# Editing a helical minibinder against a MerR-type domain

The surface this binder covers is mostly helical: a patch of aromatic and aliphatic side chains, bordered by arginines, acidic residues and short loops. It belongs to an HTH merR-type domain-containing protein from Alphaproteobacteria. The binder is an 81-residue miniprotein with three helices. All structures and binding effects described here are computed, and none has been tested experimentally.

Target sequence: MSALATIAVGALVEQAGVDIATLRFYERLGLIDKPRRTAGGLQLYRTSDIARVIFIRRTLELGFSTESIRELLAMTEDSSHACRDVHEVAARHLLDIRRRLDDLARLEKMLAPLVSACPQEGGTADCPILNALSHPS

Starting binder: SREEAEKVLKEMDEAFDKIEEIIEKHPEKKEEARELVDKYFLKMHRVYDAIKDSSGEVEILEEQLKVLRELISELEKLVSQ

Co-folded model of the target and the binder:
């Protein structure tokens, strides 16, 4: 398809695998351009918006912030950027993911023995889980 | 129906307008507000994925509108601090 060809909102939604509310949210965040409207009020997007919407969805599923997604989109559309620039954004996000994994692993190590050791008896005043959470060592 | 869906979409546009207004009026909370927006942006995708195969268009839009209204409530709490 020509990059200048247009597509109606219904076809964009279907082909990109999102719903119209999500598409409007992308517009309001500035992640895609507002559509052109015909005299009859029909919303027209570019066919290139299909790939753009799919890209936004996938990067969101990987946990990228909207600011990072905006940076990545600009790099895909501006051929003056190097692959190194994209790698830097993605690597920074990967480090953040690894930090969160480490935090969760530490929390799991703290909580698992408390759950395993809990007798499931008595009131909350004598609960070893609540006591351990109130007085971390 | 299409008429019901258009009504909910209009309400969603009004919710987006409100969200933008709150954020614009409180630049001192910009980073915290953006974190809330990112959280609820993801939640909208999760809601759609969870119910898309078992719900009609209007029901999906109404659930997503609830997510936007939750975001507004959280933003209002944030800026009132």

At the start, binder helix 1 presents acidic side chains to target R24 and R28, helix 2 crosses the nonpolar patch around target F25 and L60, and helix 3 reaches target D19. Each mutant is made from, and compared with, the parent, meaning the best design so far. Residues belong to the binder unless marked as the target's.

## 1. D13S+R34V

Taken as a pair, D13S+R34V appears to disfavor predicted binding strongly. In the parent, D13 on helix 1 forms a salt bridge with target R24, and R34 on helix 2 pairs with target E67. Serine and valine carry no charge, and the mutant cannot be placed reliably on the target. Lost charge pairing is a plausible cause, although this mutant cannot separate the edits. The parent stays.

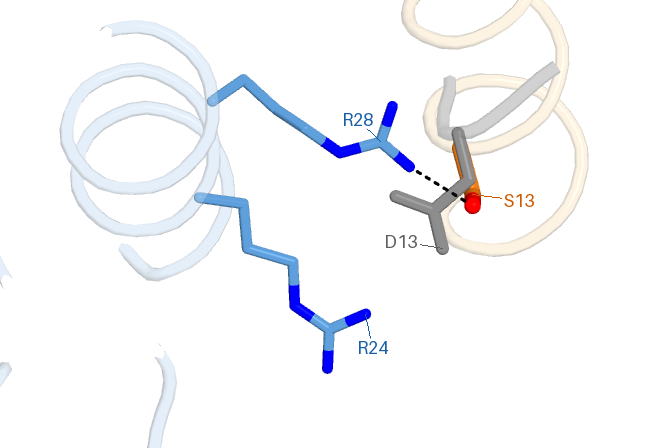
D13S near target R24 and R28, with the old side chain in gray, the new one in orange and target residues in blue. Dashes in these pictures mark polar contacts in a single prediction; the text follows the consensus of the predictions, so the two can differ.

## 2. Q64N

Per the model, binding after Q64N moves neither up nor down appreciably. Q64 on helix 3 hydrogen-bonds to target D19. The shorter asparagine keeps that bond and rests against target A21, while I60 gains contact with target D19. Either amide seems able to serve here, and the edit is not kept.

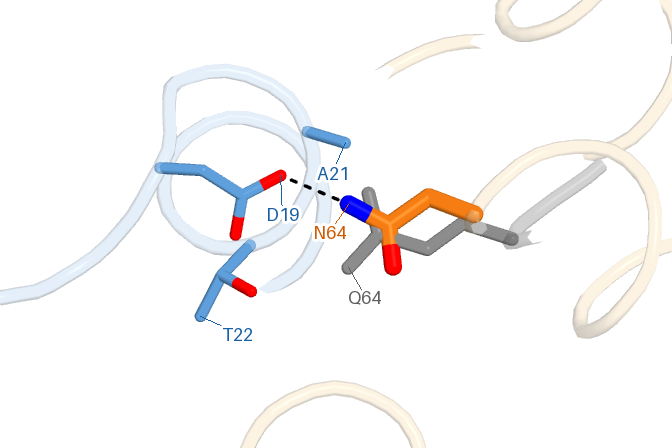
Q64N beside target D19, A21 and T22.

## 3. Y48R+L61K

Once Y48R+L61K is introduced, the binder is predicted to hold the target far more loosely. Y48 on helix 2 lies against target V18 and D19 in the parent, while L61 on helix 3 only grazes target A21. The mutant has no dependable bound structure. Positive charges near an aspartate might look attractive, but long, flexible side chains may be poor substitutes for the original packing. Neither edit is retained.

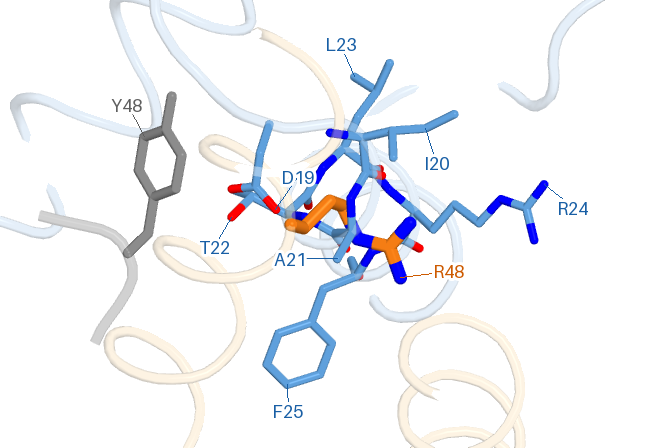
Y48R laid onto the parent's pose, with target residues D19 through F25.

## 4. M12R+D17S

Taken together, M12R+D17S appears to disfavor modeled binding heavily. On the parent's helix 1, M12 touches target A21 and D17 forms a salt bridge with target R28. The mutant's placement is too uncertain to show new contacts. It puts a charge at a nonpolar contact and removes an arginine's partner, and either could be costly. The parent is unchanged.

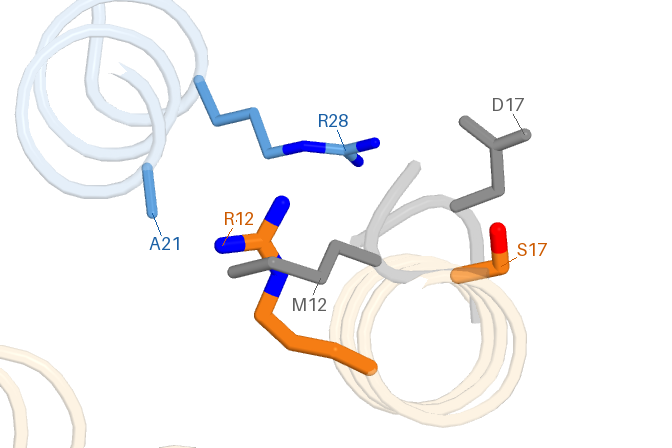
M12R+D17S with target A21 and R28.

## 5. D13S

Per the model, binding after D13S moves downward relative to the parent. The salt bridge to target R24 gives way to a hydrogen bond from serine to target R28. A neutral hydroxyl probably complements these arginines less well than a carboxylate, and D13 stays. The loss is smaller than in mutant 1, suggesting that R34V adds its own cost there.

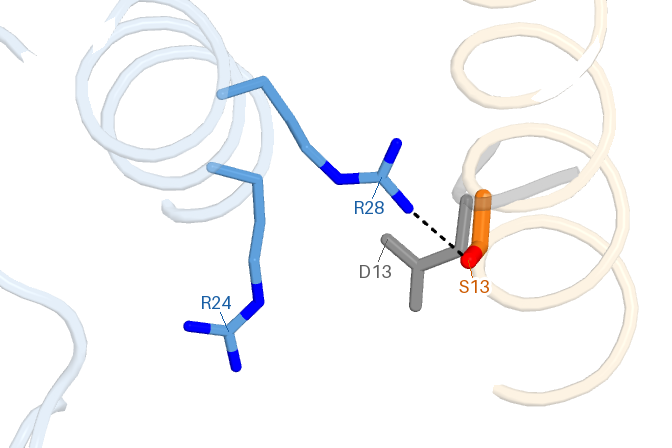
D13S alongside target R24 and R28.

## 6. E20Y+F41Y

With E20Y+F41Y in place, the binder is expected to bind much more weakly. In the parent, E20 on helix 1 pairs with target R28, and F41 on helix 2 nestles among target F25, Y26, L29, L31, L60 and T66. No trustworthy complex emerges for the mutant. The added hydroxyl at position 41 may crowd a largely nonpolar site, or the missing charge at position 20 may matter. Both edits are dropped.

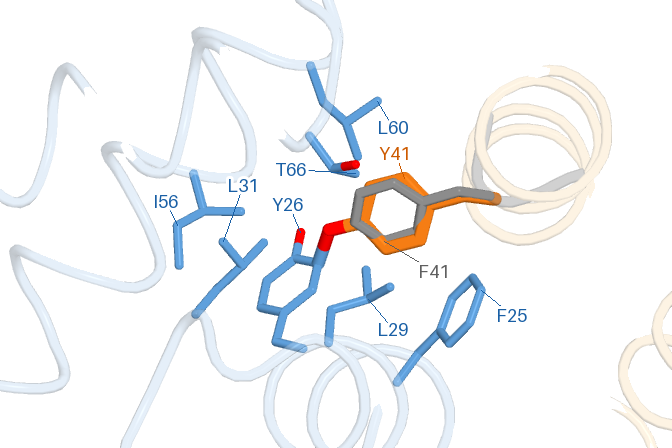
F41Y among target F25, Y26, L29, L31 and L60.

## 7. V37T+Y48A

As a pair, V37T+Y48A appears to weaken predicted binding greatly. V37 on helix 2 sits at the fringe of target F25 and L29, and threonine adds polarity there with little change in shape. Alanine at position 48 removes the ring that covers target V18 and D19. Either change could undermine packing, but the model offers no reliable arrangement to inspect. The parent stands.

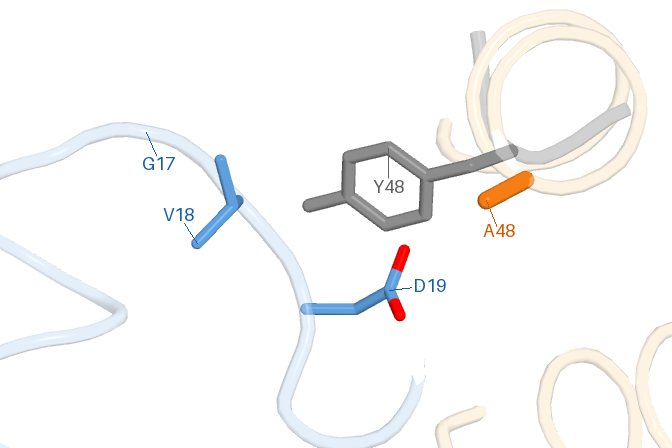
Y48A next to target G17, V18 and D19.

## 8. F41W+Y48N

In the model, binding after F41W+Y48N moves sharply downward. Tryptophan brings a larger ring to the patch around target F25 and L60, while asparagine offers less surface to target V18 and D19. The binder's position becomes uncertain, so crowding at one site and lost packing at the other remain inferences. Neither edit goes forward.

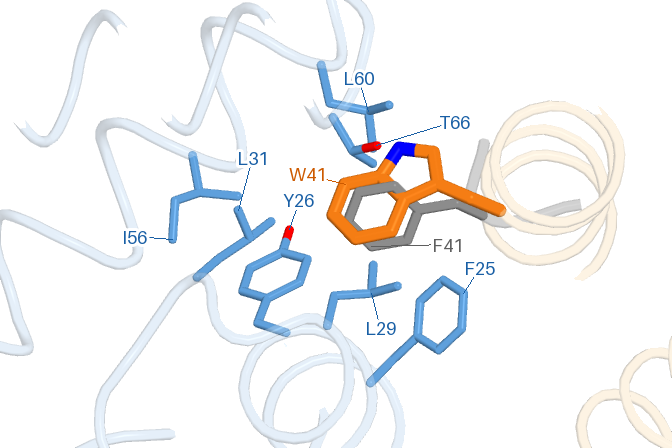
F41W among target F25, Y26, L29, L31 and L60.

## 9. H45M

Once H45M is made, the binder is predicted to bind more loosely. H45 on helix 2 contacts target T22, Y26 and L60 and hydrogen-bonds to that tyrosine. Methionine keeps only the contact with target L60. Nearby, F41 loses target L31 and L42 loses target L60. A compact polar ring seems to suit this position better than a flexible nonpolar chain, and H45 remains.

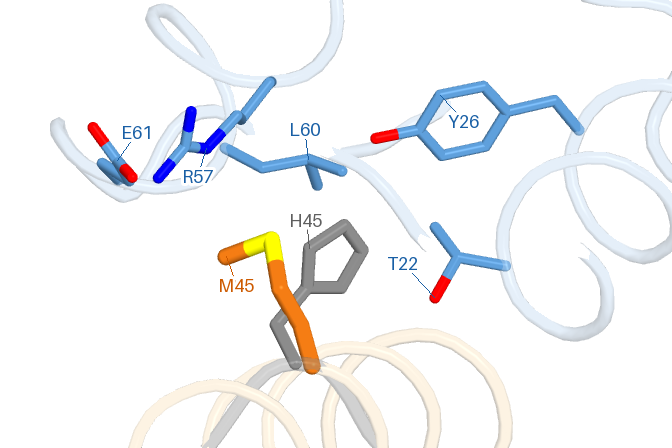
H45M with target T22, Y26, R57, L60 and E61.

## 10. F16V

Taken on its own, F16V appears to disfavor computed binding. F16 on helix 1 lies against target F25 and R28. Valine still reaches both, and L9 gains contact with target A21, so the contact partners alone do not explain the loss. Valine lacks a broad aromatic face, and its branching near the backbone is less favorable in a helix, either of which could contribute. F16 stays.

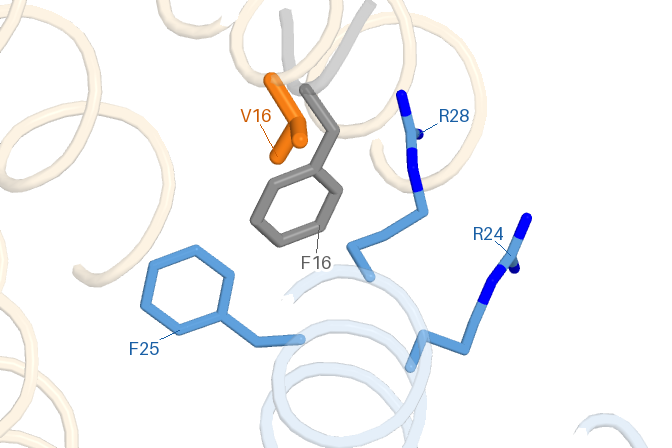
F16V facing target R24, F25 and R28.

## 11. F16I

Per the model, binding after F16I falls far below the parent's. The ring that meets target F25 and R28 is again removed, and this time no convincing bound arrangement results. Isoleucine is larger than valine but similarly branched, which suggests that nonpolar bulk cannot replace phenylalanine's shape. Why it fares worse than valine is unclear. The edit is discarded.

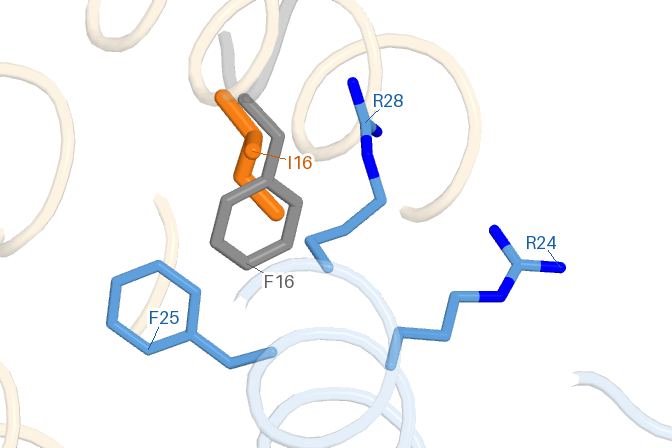
F16I facing target R24, F25 and R28.

## 12. F41A

Once F41A is introduced, the binder is predicted to bind the target more tightly. Of phenylalanine's broad set of partners, alanine keeps only target F25. Its neighbors rearrange: M44 gains target T22, and H45 leaves target Y26 and L60 for target V18 and R57, giving up its hydrogen bond.

The smaller side chain may let helix 2 settle more comfortably, so a residue with extensive contacts is not necessarily the best fit. The result also suggests that the bond from H45 to target Y26 is dispensable. This mutant becomes the parent.

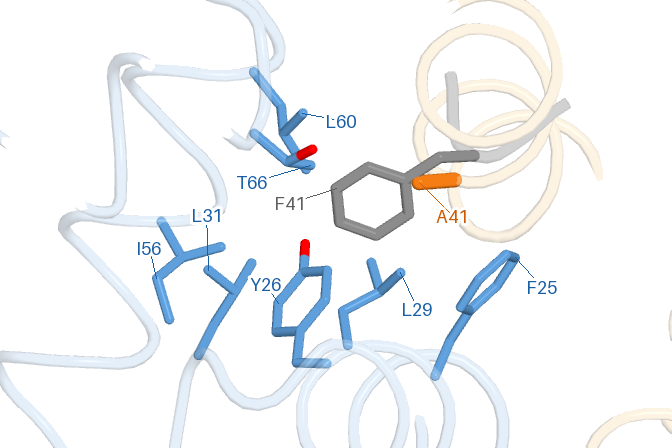
F41A among target F25, Y26, L29, L31 and L60.

## 13. D38S+L71F

Taken together, D38S+L71F appears to be binding-neutral in the model. On helix 2, serine preserves aspartate's contact with target S65 and its hydrogen bonding to target T66, including the backbone, but loses packing against that threonine. On helix 3, F71 rests on target F25, which leucine only brushes. Y40 gains target F25 as V37 loses it, and A41 reaches target L60. These changes may offset each other, and the F41A parent is retained.

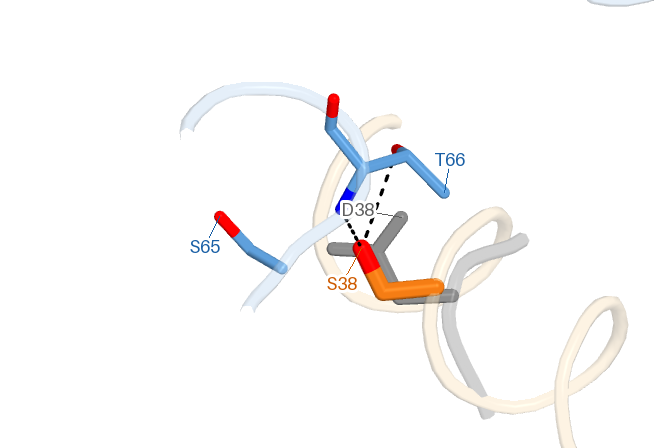
D38S beside target S65 and T66.

## 14. V37F

Per the model, binding after V37F stays about level with the parent's. V37 now contacts target F25 and L29, whereas phenylalanine meets only the leucine. Y40 gains target F25, but A41 loses it, and D38 loses packing against target T66. The larger ring seems to redistribute contacts without improving the fit, and it is not kept.

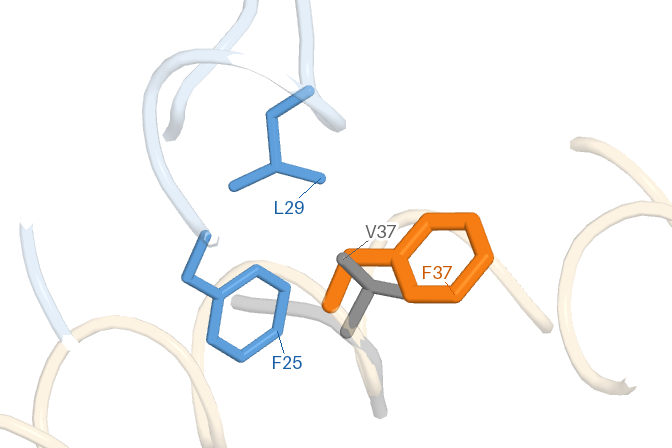
V37F near target F25 and L29.

## 15. A41G

With A41G in place, the binder is expected to bind far more loosely. The methyl group touching target F25 disappears, and the mutant has no reliable placement. Glycine also tends to destabilize helices, so both packing and helix stability may suffer. The benefit of a smaller residue apparently stops at alanine, which stays.

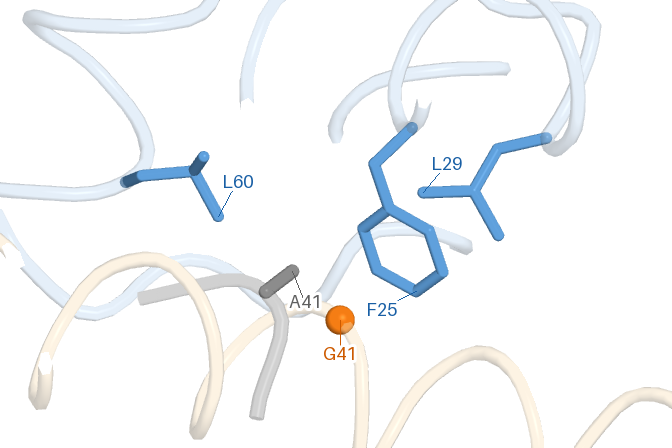
A41G with target F25, L29 and L60.

## 16. D13S+Y48K

In combination, D13S+Y48K appears to disfavor predicted binding strongly. In this parent, D13 forms salt bridges with target R24 and R28, while serine offers only a hydrogen bond to the latter. Lysine scarcely reaches target D19, against which Y48 rests. H45 gains target E61, but V37, D38 and L42 lose packing against target F25, T66 and L60, respectively.

The drop exceeds that for D13S alone, hinting at a cost from Y48K, although the parents differ. Both edits are discarded.

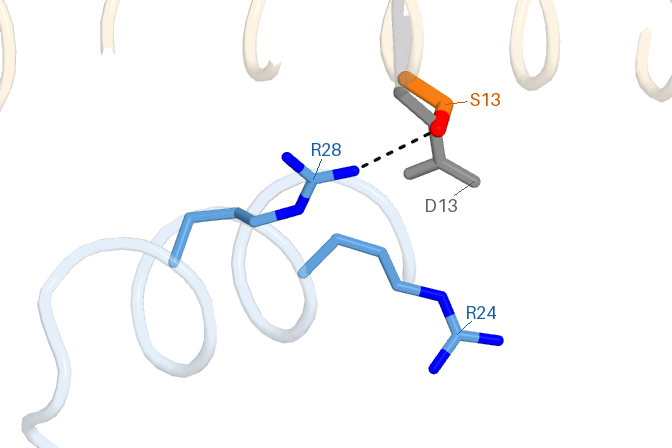
D13S close to target R24 and R28.

## 17. M12I+V37I

Per the model, binding after M12I+V37I moves upward relative to the parent. Each isoleucine keeps its predecessor's partners: target A21 for position 12, and target F25 and L29 for position 37. A41 gains target L60, and H45 now touches and hydrogen-bonds to target E61. Meanwhile M44 loses target T22 and H45 loses target V18. Modest changes in nonpolar shape may improve how the helices sit, but neither edit can be credited alone. Both are carried forward.

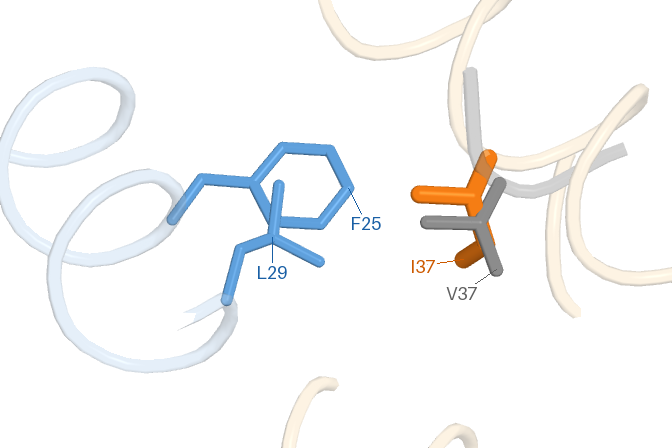
V37I near target F25 and L29.

## The resulting design

The best design overall is M12I+V37I+F41A. Its modeled interface is confident, and it is predicted to bind far better than the starting design.

Final binder: SREEAEKVLKEIDEAFDKIEEIIEKHPEKKEEARELIDKYALKMHRVYDAIKDSSGEVEILEEQLKVLRELISELEKLVSQ

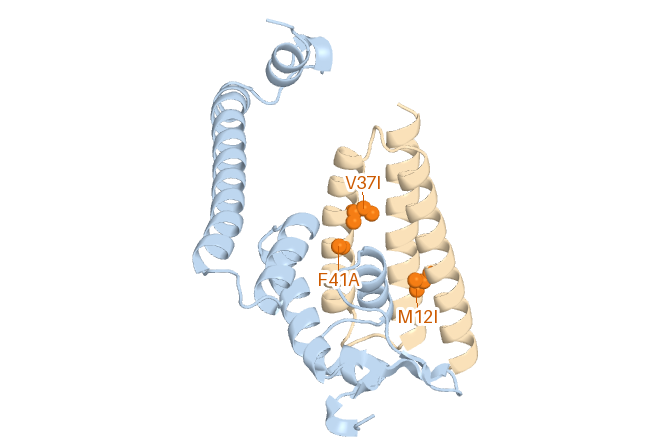
The whole final complex, with the target in pale blue, the binder in pale orange and the side chains of M12I+V37I+F41A as orange spheres.

## What this target wants from a binder

The predictions favor carefully sized nonpolar side chains over target A21, F25, L29 and L60. Alanine is preferred at position 41, the only improvement traced to a single edit. Isoleucines at positions 12 and 37 are favored as a pair, and position 16 does best with phenylalanine against target F25 and R28.

Around that center, the models favor complementary charges and polar groups. D13, D17 and E20 face target R28, with D13 also reaching target R24, and R34 pairs with target E67. Of these, only D13 is tested alone. Histidine suits position 45, near target R57 and E61, and either amide serves at position 64 beside target D19. Position 38 hydrogen-bonds to target T66 as aspartate or serine. Tyrosine looks worth keeping at position 48, over target V18 and D19, although every replacement comes with a second edit.

The predictions argue against glycine at position 41, valine or isoleucine at 16, methionine at 45 and serine at 13. With less certainty, because the edits are paired, they also discourage larger rings at 41, positive charges at 12, 48 or 61, and removal of the other salt bridges.